# Substitutions in a minibinder against a Bacteroides DUF4248 protein

The starting design was an 81-residue helical minibinder set against helices and a loop of a DUF4248 domain-containing protein from Bacteroides sp. 224.

Target sequence: MDNEKMFVVKTYLKAELAMMYHPTLSKDAAMYKMRQWILHNDELREAYSRIQGNPRDHYYTPKQVELIVKYLGVPVSHTY

Starting design: MSEKEREAVGKIIDAMSEEPEAVARELKKYLEEFGAESAKKVVEEYFPDVLDKLDEKGVDTDKMFEEHPEELIERIAEVLQ

Co-folded model of the target and the binder:
Amino acid sequence: MDNEKMFVVKTYLKAELAMMYHPTLSKDAAMYKMRQWILHNDELREAYSRIQGNPRDHYYTPKQVELIVKYLGVPVSHTY
Amino acid sequence: MSEKEREAVGKIIDAMSEEPEAVARELKKYLEEFGAESAKKVVEEYFPDVLDKLDEKGVDTDKMFEEHPEELIERIAEVLQ
């Protein structure tokens, strides 16, 4: 019934969150797919760009995570 | 970023759903139209993970943007494969 644990909005490594959204992909493939999902959603892309900061950072901030979850939903593998 | 640049970035983003060669073609078109400095900003913003991978392999991506930008775009496509 409630087989999903609460997803915590906090700082995540980009690889960590990407693999939570794309658990069947390798690290590199998951990160590319995650970038692709963010960029292909026009509303998410525009909102994310305003709070992205340094794109070379290896982590998402809590605000970025909150925004991602708003548009993409909680990742399906965060409890597993 | 101008409206023309934003539209060109959209084509690069659309190419990400296709083969890496499509990404390379759109990046080369962008490089030709807007120059190496603008292309560098787009690649840093939209493909930072690829640049990190190239850096890990010992590629000096900053130097390549200045000296061999088309070659760097080919290297990006190779990482995407």

Binder residues I13, M16, Y46, F47 and L80 formed a largely nonpolar patch over target Y32 and L39. Beside it, the binder's helix 4 laid P48 against target R35, P55 and R56, while its D52 and D55 formed salt bridges with that same R56. All structures and binding outcomes here were computational estimates, and none was measured.

## 1. D52S

This substitution was predicted to destabilize the complex severely. Binder D52 had formed a salt bridge with target R56 and a hydrogen bond with target H58. Serine is shorter and uncharged, so losing those links may have mattered in this background, although the mutant could not be placed reliably.

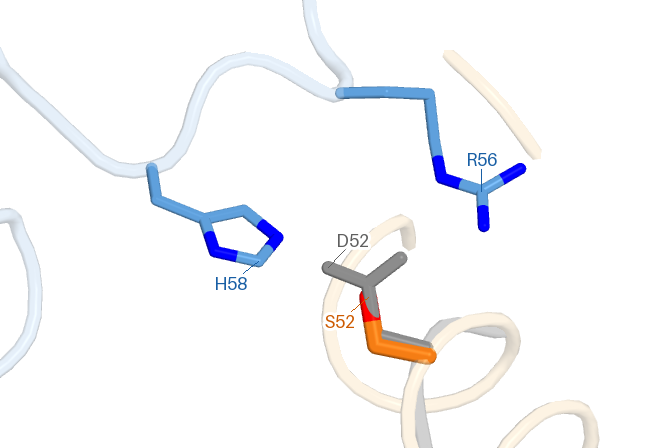
D52S is overlaid on the earlier pose, with the old side chain gray, the new one orange and target R56 and H58 blue. These views use one predicted model apiece and draw its polar contacts as dashes; the text goes by what most predictions agree on, which may be fewer bonds.

## 2. S17N

By the model, S17N was less likely to bind. The serine, on binder helix 1, had hydrogen-bonded to target Q36. Asparagine's larger amide perhaps suited that spacing poorly, but its position was uncertain.

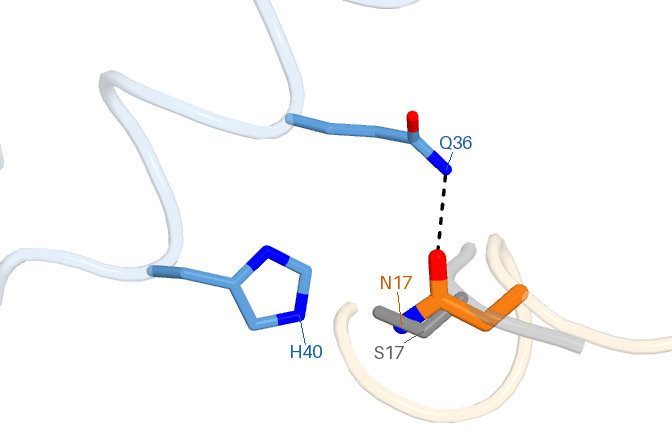
S17N is shown beside target Q36 and H40.

## 3. D49E

D49E was predicted to be tolerated, with no clear gain, and was not kept. Like the aspartate on binder helix 4, glutamate packed against target M31, and it added a salt bridge to target R35. Binder E45 gained a hydrogen bond to target Q52 while binder S17 lost its bond to target Q36, so the changes may have cancelled out.

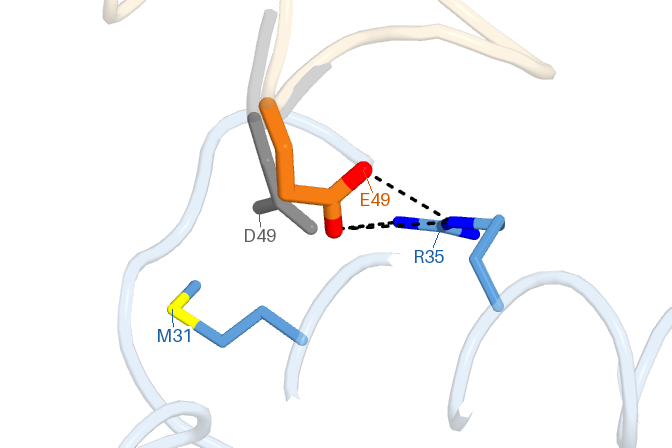
D49E appears with target M31 and R35.

## 4. Y46H

The prediction for Y46H was damaging. The tyrosine on binder helix 3 had rested against target L39. No dependable arrangement emerged for histidine, whose more polar ring was plausibly a poorer partner for leucine.

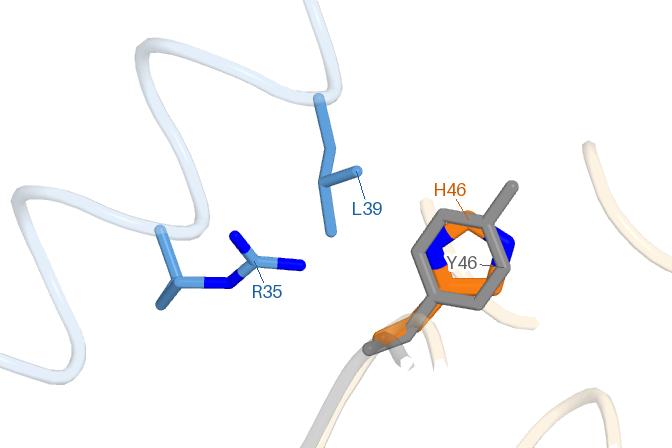
Y46H is drawn near target R35 and L39.

## 5. R6Y

R6Y made binding less likely in the model. The arginine on binder helix 1 had paired with target E46, a salt bridge that neutral tyrosine cannot make. That loss may explain the result, though the new contacts were unresolved.

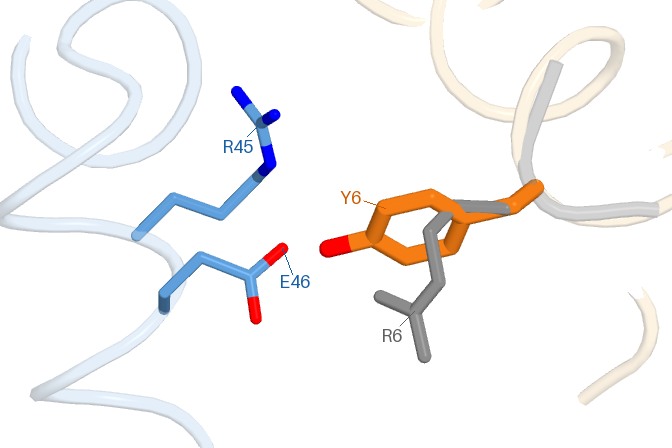
R6Y is laid onto the earlier pose beside target R45 and E46.

## 6. I13W

I13W was predicted to be highly damaging. Binder I13 had nestled against target L39, H40 and R45. The model could not settle on a binding mode, possibly because tryptophan was too bulky for a space that had suited isoleucine.

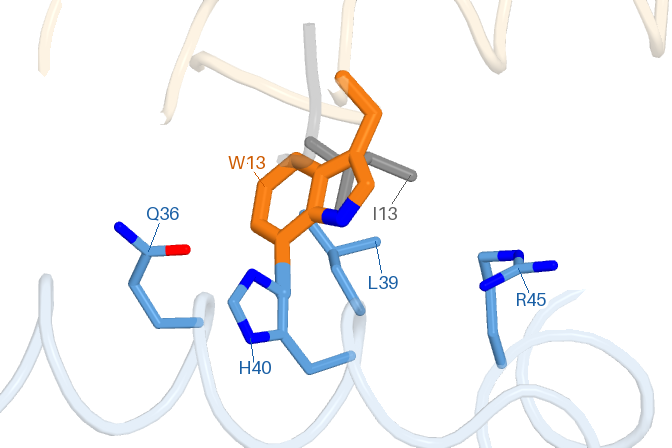
I13W is shown among target Q36, L39, H40 and R45.

## 7. M16H and E45S

Together, M16H and E45S were predicted to destabilize the complex. Binder M16 had packed against target Y32, Q36 and L39, whereas binder E45 only grazed the target. Putting polar histidine into the nonpolar patch was a plausible cause, but the mutant's geometry was uncertain and the two effects could not be separated.

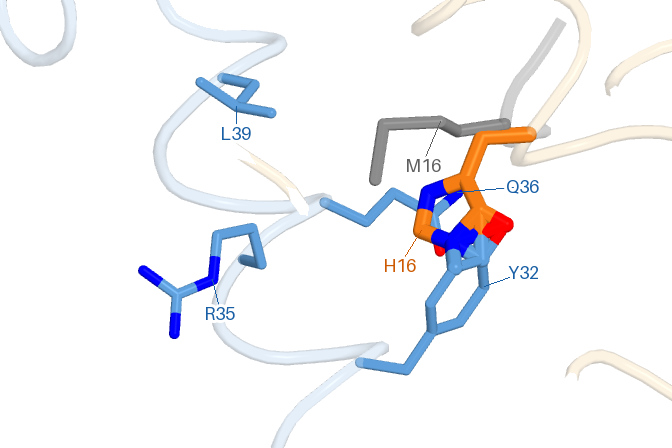
M16H appears with target Y32, R35, Q36 and L39.

## 8. D52Q

The D52Q mutant was far less likely to bind, by the model, and had no trustworthy pose. Glutamine can form hydrogen bonds but cannot replace aspartate's salt bridge to target R56. As with serine, this suggested that the starting design relied on a negative charge here.

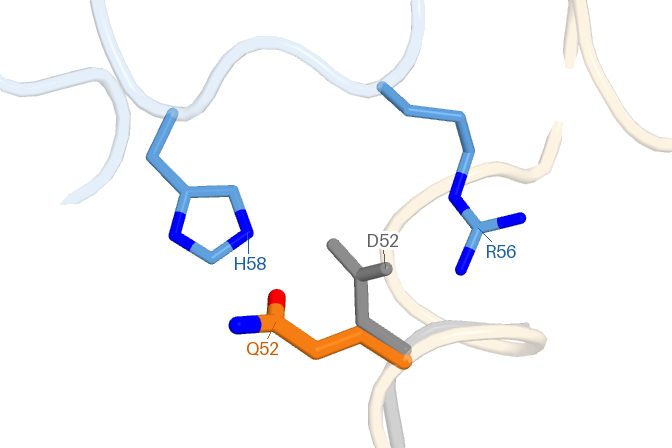
D52Q is superimposed on the earlier pose near target R56 and H58.

## 9. D49I

Strong destabilization was predicted for D49I, and its contacts could not be assigned. Binder D49 had lain against target M31, seemingly a fitting neighbor for isoleucine. Since glutamate had been tolerated, charge or polarity probably mattered more on this basic face of the target.

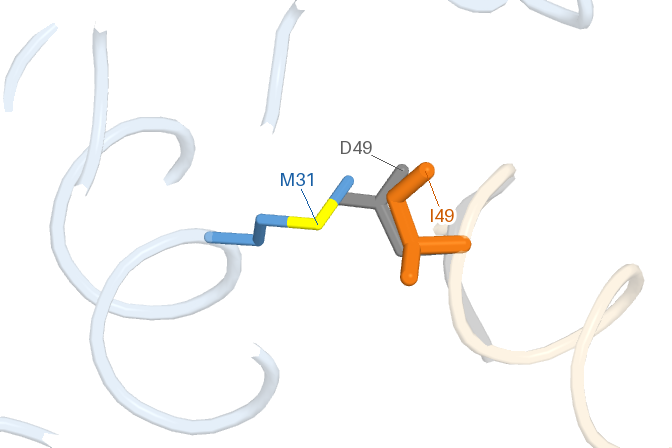
D49I is placed on the earlier pose beside target M31.

## 10. E45T and Y46K

Combining E45T with Y46K was predicted to be very damaging, and no convincing complex was obtained. Binder E45 had made only glancing contact, while binder Y46 had covered target L39. A charged lysine would be expected to suit that leucine poorly, although threonine, a weak helix former, may have contributed.

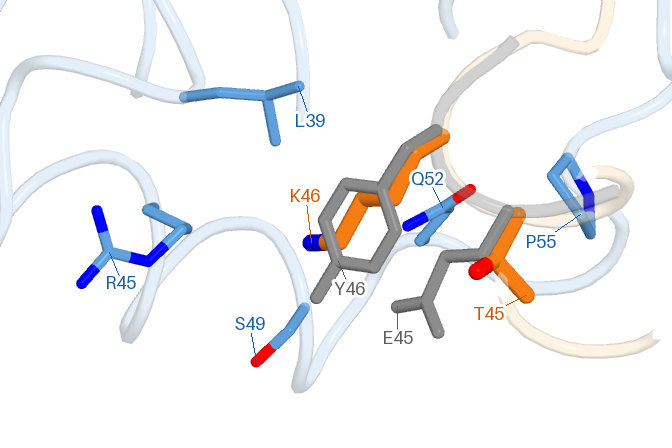
Y46K and E45T are overlaid on the earlier pose with target L39, R45, S49, Q52 and P55.

## 11. E45N

E45N left the modelled likelihood of binding essentially unchanged, so the starting sequence remained the working design. Like glutamate, asparagine merely brushed target R35, Q52 and P55, consistent with a peripheral position. Binder D49 lost its packing against target M31 at no evident cost.

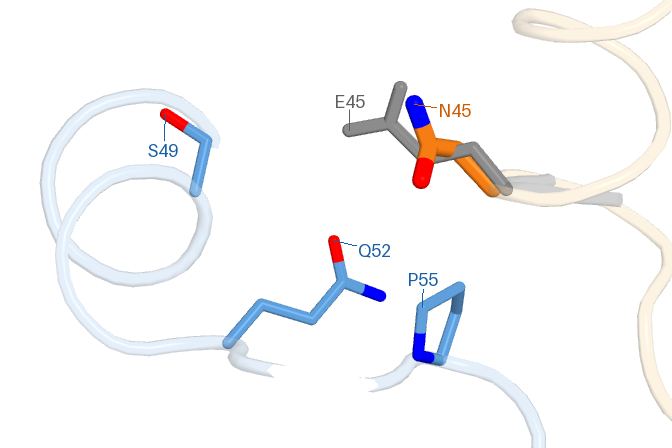
E45N is shown with target S49, Q52 and P55.

## 12. Y46V

Y46V was predicted to stabilize the complex, and this mutant became the working design. Valine kept tyrosine's contact with target L39, although binder D49 stopped packing against target M31 and binder D52 lost its hydrogen bond to target H58. Set beside histidine and lysine, the result suggested that this position favored a nonpolar surface and needed no ring.

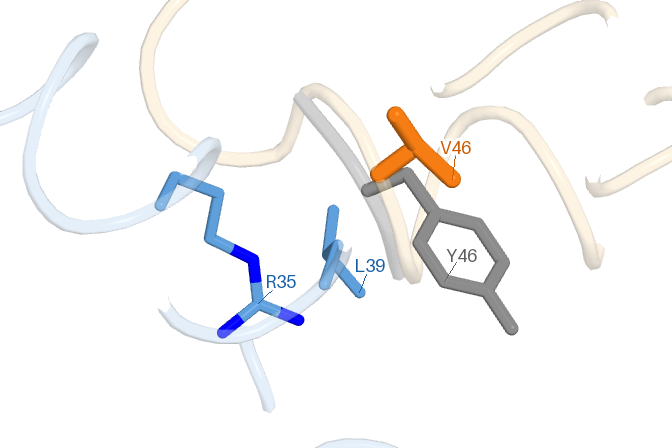
Y46V is drawn near target R35 and L39.

## 13. F65L

The model found F65L advantageous, and it joined Y46V in the working design. Neither phenylalanine nor leucine at this site on binder helix 5 touched the target consistently, so the contacts did not explain the gain.

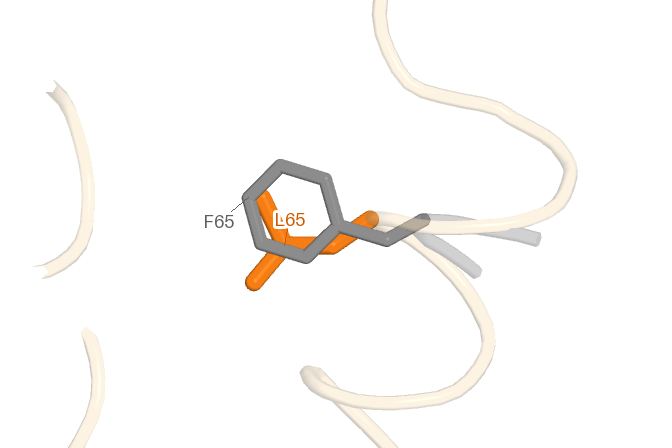
F65L is shown with no target residue close enough to draw.

## 14. P48Q and V50E

With P48Q and V50E, the design was much less likely to bind, by the model. On binder helix 4, P48 had fitted against target R35, P55 and R56, and V50 against target Y32. Losing the rigid proline or adding charge beside the aromatic ring could each have hurt, but neither was tested alone and the new pose was unreliable.

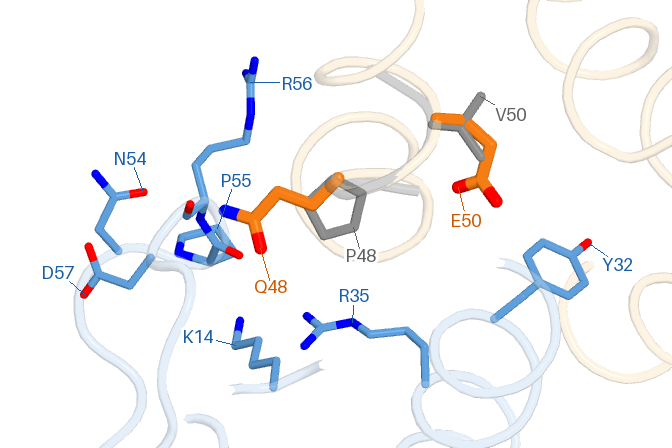
P48Q and V50E are laid onto the earlier pose among target residues including Y32, R35, P55 and R56.

## 15. M16Y

M16Y was predicted to destabilize the complex greatly. Binder M16 had packed against target Y32 and Q36, whereas tyrosine packed against target Y32 and L39 and made a backbone hydrogen bond to Y32. Binder F47 and L80 lost contact with target Y32, suggesting that the larger ring had displaced them. Around target R56, binder L51 gained packing, D62 gained a salt bridge and D52 lost packing.

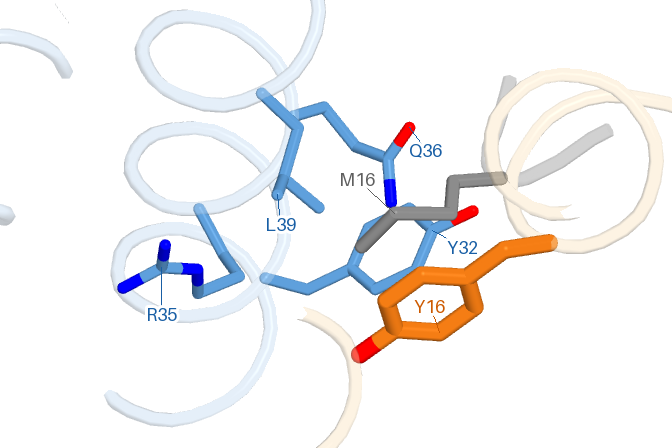
M16Y appears with target Y32, R35, Q36 and L39.

## 16. V23T and D55E

The pair V23T and D55E was predicted to be severely damaging. Binder position 23, on helix 2, skimmed target Y32 both before and after, and binder E55 preserved the salt bridge to target R56. These contacts offered no explanation, and neither substitution could be singled out.

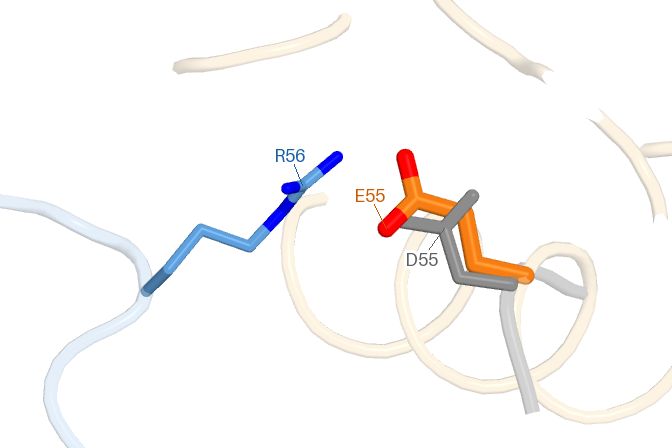
D55E is shown beside target R56.

## 17. D14E and D52S

D14E with D52S made binding far more likely in the model, and both entered the working design. Binder E14 kept aspartate's hydrogen bond to target H40, while S52 gave up the packing and salt bridge with target R56. Elsewhere, binder D49 gained a salt bridge to target K14, binder L51 packed against target R56, and binder E56 hydrogen-bonded to target H58.

D52S alone had been predicted to be very damaging in the starting design. Here it accompanied D14E, Y46V and F65L, and the rearranged contacts may have made the aspartate dispensable. The gain could not be assigned to either new substitution alone.

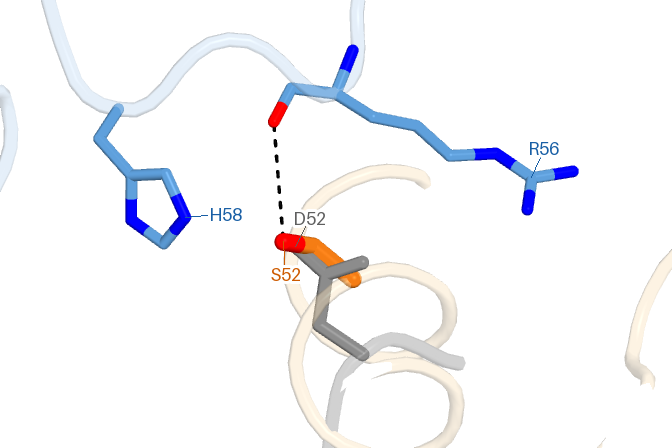
D52S is drawn with target R56 and H58.

## The final design and what the predictions favored

The best design carried D14E, Y46V, D52S and F65L. By the model, it was far more likely to bind than the start, and its interface was predicted with confidence.

Final design: MSEKEREAVGKIIEAMSEEPEAVARELKKYLEEFGAESAKKVVEEVFPDVLSKLDEKGVDTDKMLEEHPEELIERIAEVLQ

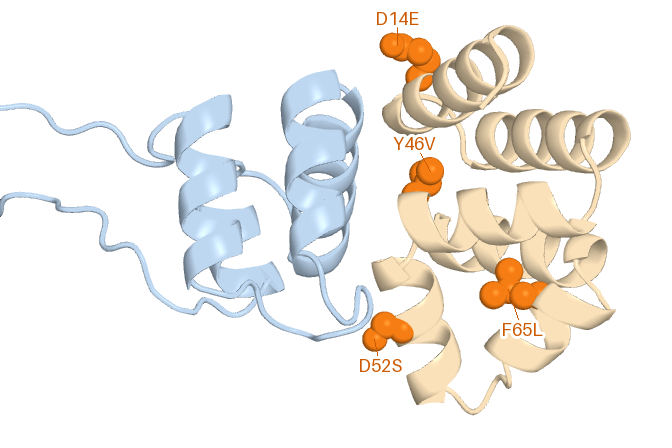
The final complex is shown with the target pale blue, the binder pale orange and side chains that differ from the start as orange spheres.

The predictions favored a closely fitted nonpolar patch over target Y32 and L39, made from binder I13, M16, V46, F47 and L80, with P48 against target R35 and P55. Aliphatic side chains or methionine suited binder positions 13, 16 and 46. At the rim, a small serine at binder position 17 hydrogen-bonded to target Q36, and an acidic residue at 14 did so to target H40.

They also favored complementary charges: binder D49 with target K14, binder D55 and D62 with target R56, and binder K53 with target D28. The need for an acid at binder position 52 appeared to depend on the surrounding sequence.

The binder changes to avoid, by the model, were large aromatics at 13 or 16, asparagine at 17, histidine at 46, isoleucine at 49 and tyrosine in place of R6. Mutants that put other polar or charged residues into the packing surface also fared poorly, as did V23T with D55E, though that evidence came only from paired substitutions.